The target was a putative plasmid stabilization protein from Pseudomonadaceae.

Target sequence: MPQYRISNAARVDIVDILRLSQTQFGDQARQRYQALILAALQALADTPYRIGSHERGEVAPGLRSYHLSYSRQQAKHPHGTVKSPRHVVFYRVANDEVIEVVRLLHDAMDVQLHLADD

Starting nanobody, numbered sequentially along the chain: QVQLVESGGGSVQAGGSLRLSCAASGNTESIFLMGWFRQGPGKEREGVASILIELGFPYYTDSVKGRFTISQDNAKNTIYLQMNSLKPEDTAMYFCAGNDGLEVSVSRPDIYDYWGRGTQVTVSS

All structures and binding outcomes here were computed, and none was measured.

## Round 1: L52I

The binder was changed by L52I, at a CDR2 leucine that only grazed target Y4. What followed was a predicted gain in binding, and the variant became the incumbent, the design to beat. Isoleucine also just grazed Y4, but binder P58, Y59 and T61 gained contacts with target L38, P2 and M1, respectively. The branched side chain may have helped by repositioning its neighbours.

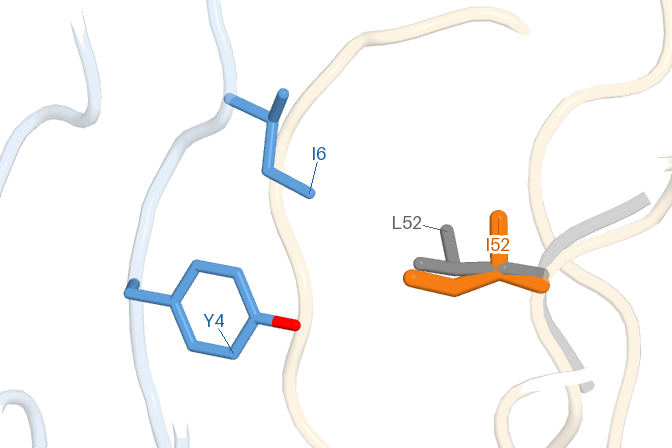
L52I beside target Y4 and I6, with the old side chain gray, the new one orange and target residues blue. The close-ups each come from a single predicted structure, whose polar contacts are dashed; the discussion ignores those that don't recur across predictions.

## Round 2: L102G and D110S

In CDR3, L102 made a backbone-to-backbone hydrogen bond with target I6 and lay against I6, S7 and N8, while D110 had no lasting contact. In predicted binding, L102G with D110S was superior to the incumbent, and both were kept. Glycine preserved the backbone bond, and binder G101 and E103 gained hydrogen bonds to target R5 and Q3. Shedding the leucine may have let the loop settle, though D110S could have contributed.

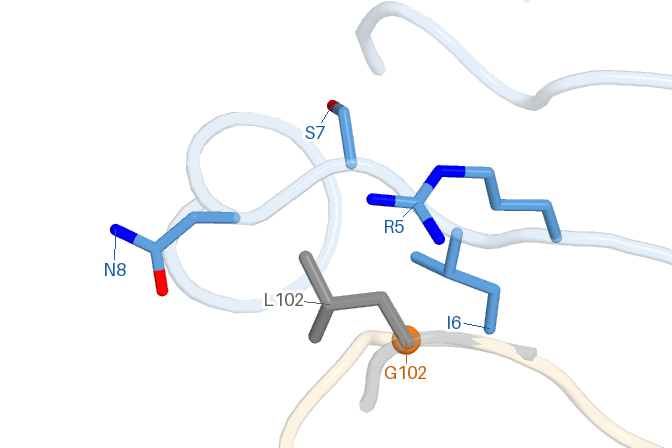
L102G beside target R5, I6, S7 and N8.

## Round 3: F32W, F57V and E103K

Binder F32, in CDR1, rested on target I6 and R11, F57 covered target Q34, I37 and L38, and E103 hydrogen-bonded to target Q3. Against the incumbent, the F32W, F57V and E103K variant was predicted to bind far more weakly and was discarded. No reliable bound arrangement emerged, so there were no contacts to explain the loss.

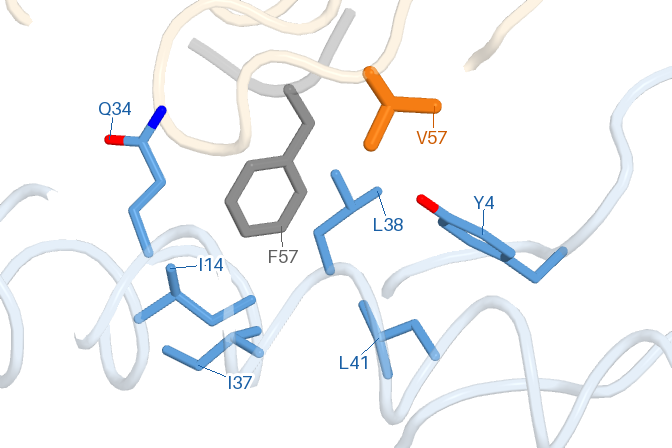
F57V with target Y4, I14, Q34, I37, L38 and L41.

## Round 4: P58K and E103Y

P58K replaced a CDR2 proline that brushed target L38 and Q42, and E103Y replaced the glutamate bonded to target Q3. Modelled binding was stronger than the incumbent's, and both mutations went forward. K58 remained peripheral, while Y103 leaned on target R5. Aromatic rings pack well against arginine, a plausible benefit, although neither mutation was tested alone.

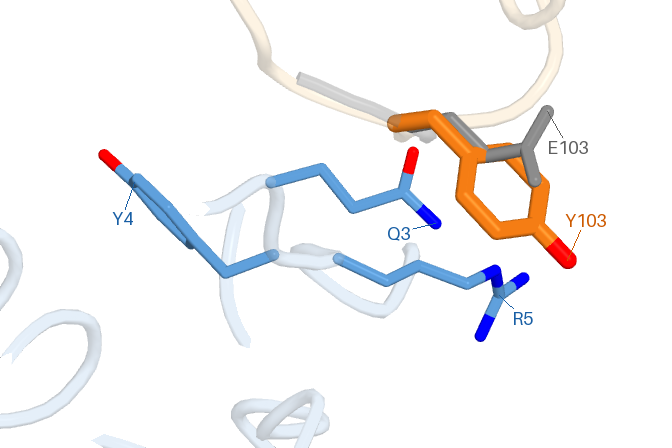
E103Y beside target Q3, Y4 and R5.

## Round 5: E54M, Y59Q and G102N

In CDR2, E54 formed a salt bridge with target R11 and touched V15, while Y59 contacted target M1, Y4, L38 and Q42 and hydrogen-bonded to Y4. Binder G102 paired with the backbone of target I6. With E54M, Y59Q and G102N, the predicted complex weakened sharply, and the incumbent stayed.

M54 and Q59 scarcely reached the target, whereas N102 kept the backbone bond and touched target R5. Losing both a charge pair and a broad aromatic contact probably accounted for much of the drop.

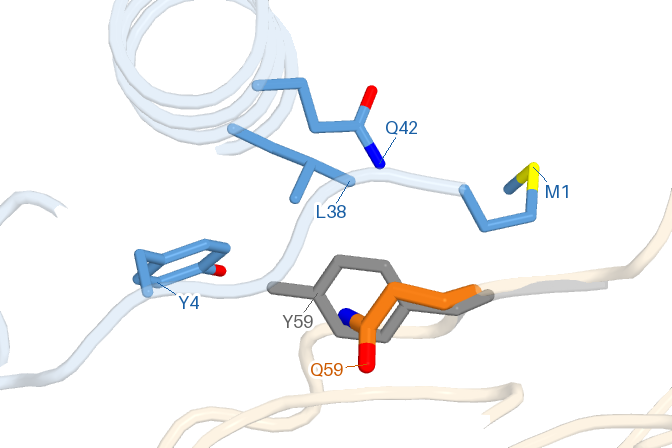
Y59Q among target M1, Y4, L38 and Q42.

## Round 6: G102W

G102W put the largest side chain on the residue paired with target I6. The computed result was a severe impairment, and it was rejected. Tryptophan retained the backbone bond and reached target N8, but binder G101 lost its bond to target R5. This single mutation suggested that bulk here disturbed the loop's fit, even while adding a contact.

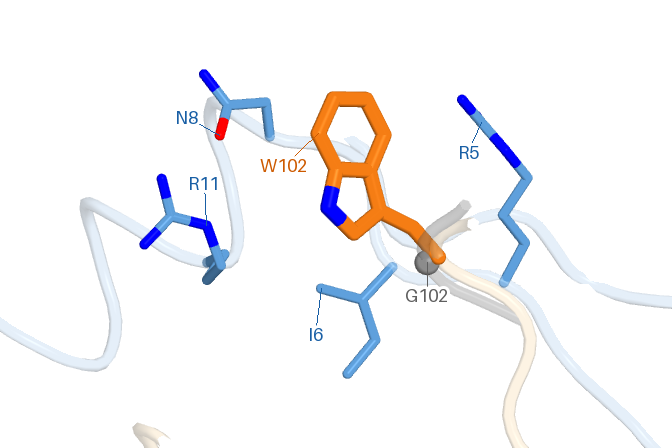
G102W beside target R5, I6, N8 and R11.

## Round 7: G101I, Y103H and R108K

In CDR3, G101 bonded through its backbone to target R5, Y103 lay against that arginine, and R108 touched target Q3. G101I, Y103H and R108K made predicted binding inferior to the incumbent's and were dropped. H103 and K108 kept their partners, with H103 adding a hydrogen bond to Q3, but I101 made no stable contact. Binder F32 and V104 also came off target I6, which may have outweighed the gains.

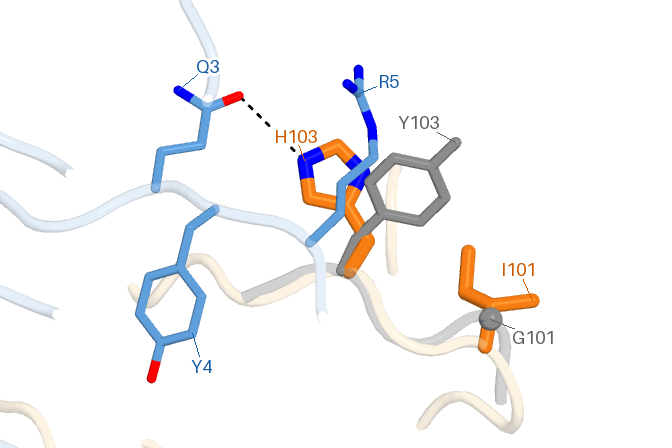
Y103H and G101I near target Q3, Y4 and R5.

## Round 8: F57M

F57M swapped the ring covering the target's helical residues Q34, I37 and L38 for a flexible hydrophobic chain. The variant was expected to bind more weakly than the incumbent and was set aside. Methionine reached the same residues, but binder G56 lost its backbone hydrogen bond to Q34. The rigid phenyl ring perhaps seated CDR2 better against the helix.

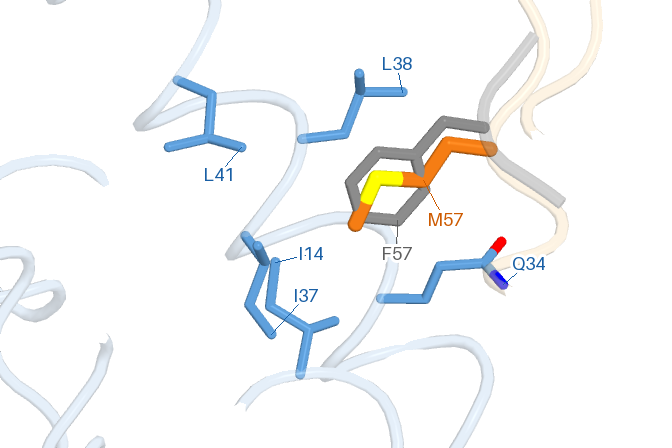
F57M among target I14, Q34, I37, L38 and L41.

## Round 9: F57Y and G101Y

F57Y added a hydroxyl to that same ring, and G101Y enlarged the residue bonded to target R5. Computed binding strength fell far below that of the incumbent, which remained. Y101 kept its backbone bond. Y57 hydrogen-bonded to the backbone of target Q34 but left I37, while binder G56 and Y59 lost their links to target Q34 and Q42. Accommodating a polar group on this largely hydrophobic patch may have shifted CDR2, though G101Y could have shared the blame.

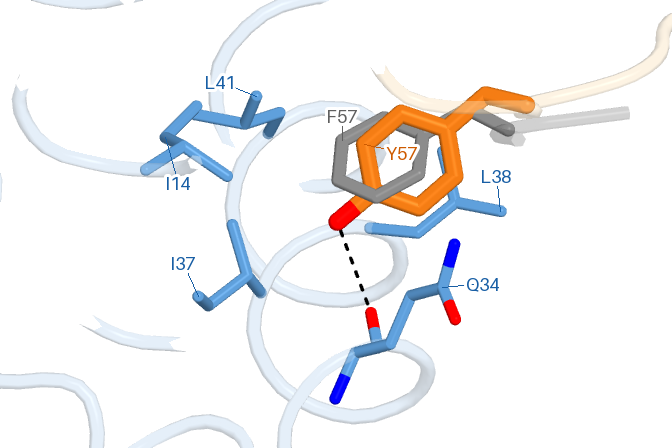
F57Y among target I14, Q34, I37, L38 and L41.

## Round 10: E29D

E29D shortened an acidic CDR1 residue that had no persistent target contact. The modelled complex stayed about as strong as before, and the incumbent was retained. Aspartate found no partner either, which probably explained the indifference.

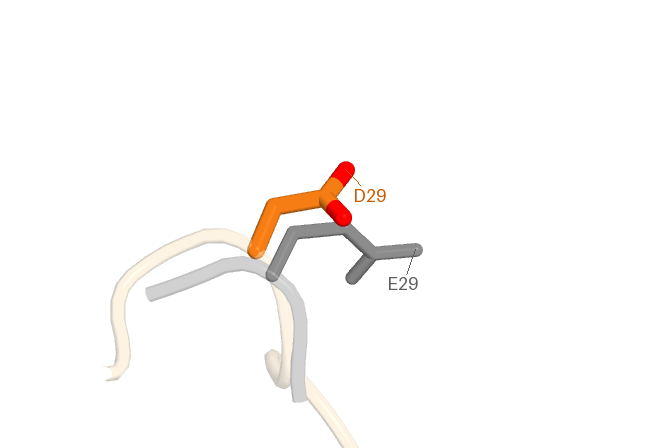
E29D, with no target residue near enough to draw.

## Round 11: F32K, G102I and R108T

The binder was changed by F32K, at the ring against target I6 and R11, by G102I, at the backbone partner of I6, and by R108T, beside target Q3. A large predicted loss followed, and none was kept. K32 touched only R11, I102 pressed on I6 and R11, and T108 hardly reached Q3. Lysine beside a positively charged arginine and renewed bulk at 102 were both plausible causes.

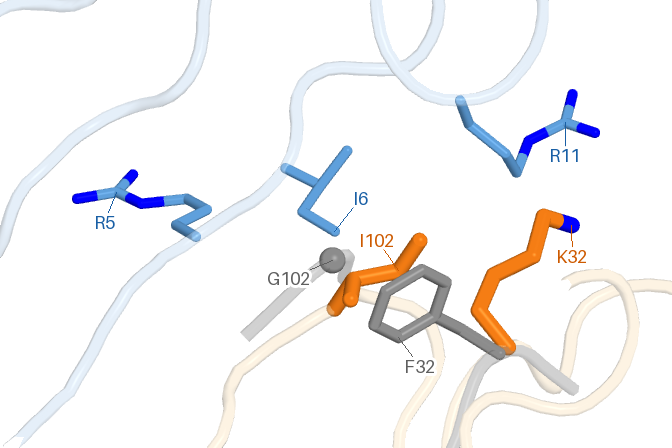
G102I and F32K near target R5, I6 and R11.

## Round 12: E54D and F57Y

E54D shortened the acid contacting target R11 and V15, and F57Y again altered the ring on target Q34, I37 and L38. The pair left modelled binding far inferior to the incumbent's and was rejected. D54 kept the salt bridge but lost V15. Y57 again bonded to the Q34 backbone, and binder G56 and Y59 lost the same links as in round 9. That repetition cast suspicion on the hydroxyl without isolating it.

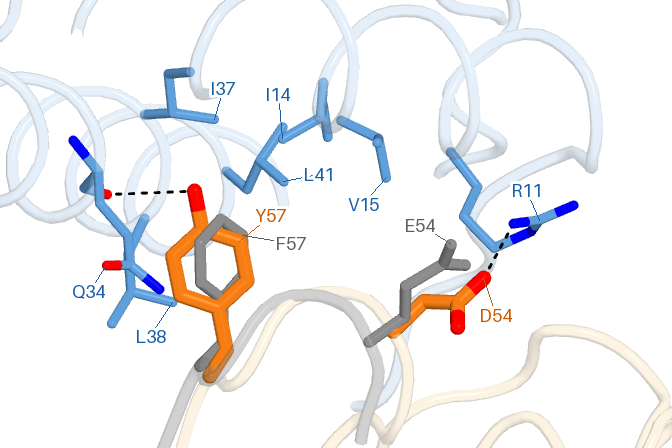
F57Y and E54D near target R11, V15, Q34, I37 and L38.

## Round 13: K58Y and Y59R

Binder K58 only skimmed target L38, whereas Y59 spanned target M1, Y4, L38 and Q42. The K58Y and Y59R variant was predicted to bind more weakly, so the incumbent held. Y58 stayed marginal, and R59 kept M1 and Q42 but gave up L38 and Y4, including the hydrogen bond. A tyrosine one position earlier apparently could not take over that role.

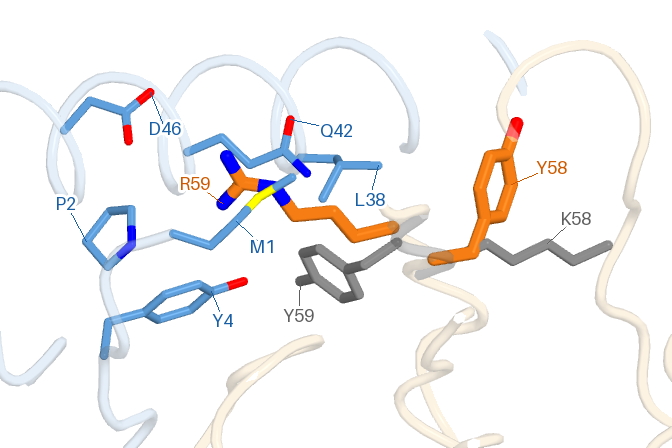
Y59R and K58Y near target M1, Y4, L38 and Q42.

## Round 14: E54F and L55I

E54F removed the charge paired with target R11, and L55I reshaped a leucine that touched target I14 and bonded through its backbone to Q34. Expected binding strength was far lower than the incumbent's, and both were dropped. F54 lay across target R11, I14 and V15, while I55 moved onto target L18 and Q34, and binder G56 lost its Q34 bond. The new hydrophobic packing probably could not repay the lost polar interactions.

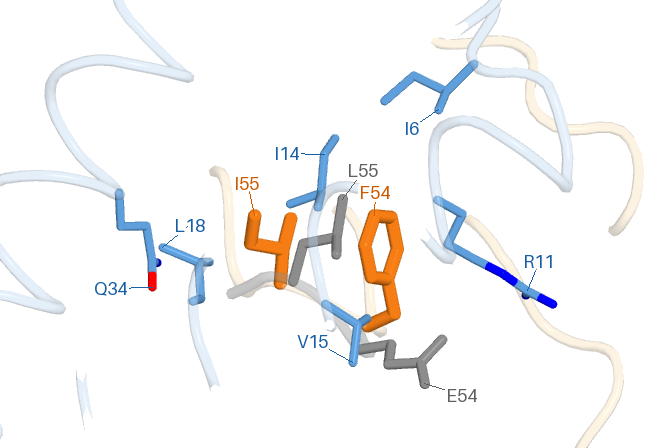
L55I and E54F near target R11, I14, V15, L18 and Q34.

## Round 15: G56I, G101E and G102L

Binder glycines 56, 101 and 102 made backbone hydrogen bonds to target Q34, R5 and I6, respectively. With G56I, G101E and G102L, the computed complex weakened greatly, and the incumbent stood. I56 and L102 kept their bonds, but E101 only brushed R5 despite its opposite charge. Leucine regained its old contacts with target I6, S7 and N8 as binder V104 left I6. Crowding at 102 was again a possible cause, though not separable from the other mutations.

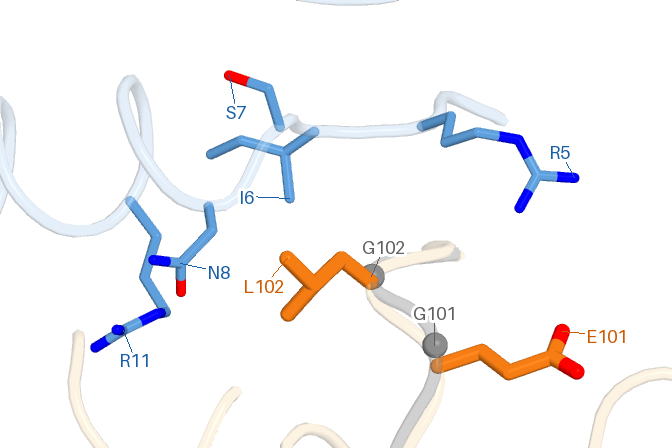
G102L and G101E near target R5, I6, S7 and N8.

## Round 16: I53P, G101N and Y103Q

The binder was changed by I53P, at a CDR2 position without stable target contact, and by G101N and Y103Q, at two residues engaging target R5. Predicted binding improved, and this variant became the incumbent. P53 stayed off the target and N101 only grazed R5, so the backbone bond there was evidently dispensable. Q103 both lay against R5 and hydrogen-bonded to target Q3, while binder E54 and F57 gained packing with target R11 and I14. Proline may have stiffened CDR2 helpfully, but no single mutation could be credited.

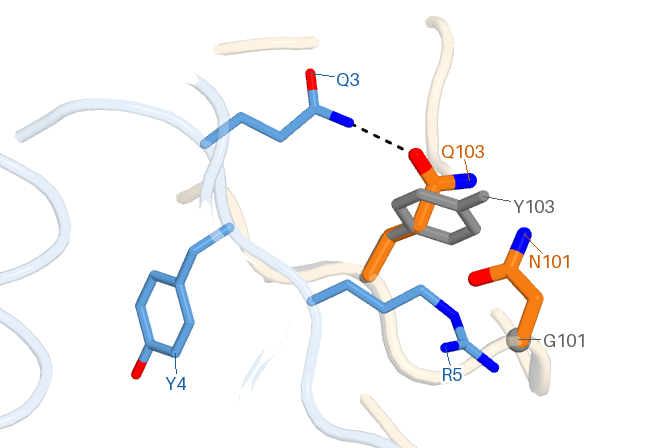
Y103Q and G101N near target Q3, Y4 and R5.

## The resulting design

The round 16 design was the best overall and was predicted to bind far better than the start. It carried L52I, I53P, P58K, G101N, L102G, E103Q and D110S.

Final sequence: QVQLVESGGGSVQAGGSLRLSCAASGNTESIFLMGWFRQGPGKEREGVASIIPELGFKYYTDSVKGRFTISQDNAKNTIYLQMNSLKPEDTAMYFCAGNDNGQVSVSRPSIYDYWGRGTQVTVSS

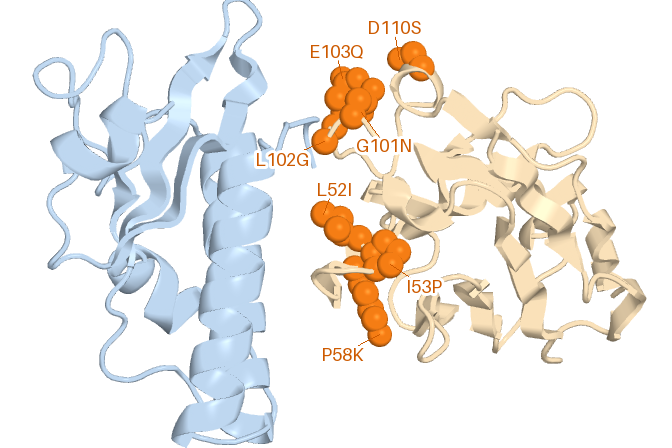
The whole final complex, with the target pale blue, the binder pale orange and side chains that differ from the start as orange spheres.

The predictions favored a binder that paired CDR3 with the target's N-terminal segment, through backbone bonds from G102 to target I6 and from V104 to target Y4. Glycine suited 102, and every variant that replaced it fared much worse. Neutral tyrosine or glutamine at 103 lay well against target R5, with binder Q103, S105 and R108 gathered around target Q3.

Toward the helices, the models favored phenylalanine at 32 against target I6 and R11, glutamate at 54 to reach both R11 and V15, and leucine at 55 on target I14. They also preferred phenylalanine at 57 over target I14, Q34, I37 and L38, and tyrosine at 59 to pack against and hydrogen-bond with target Y4.

The clearest things to avoid, each tested alone, were tryptophan at binder position 102 and methionine at 57. Combined mutations also argued against a hydroxyl at 57, a shorter or uncharged residue at 54, and giving up the rings at 32 and 59.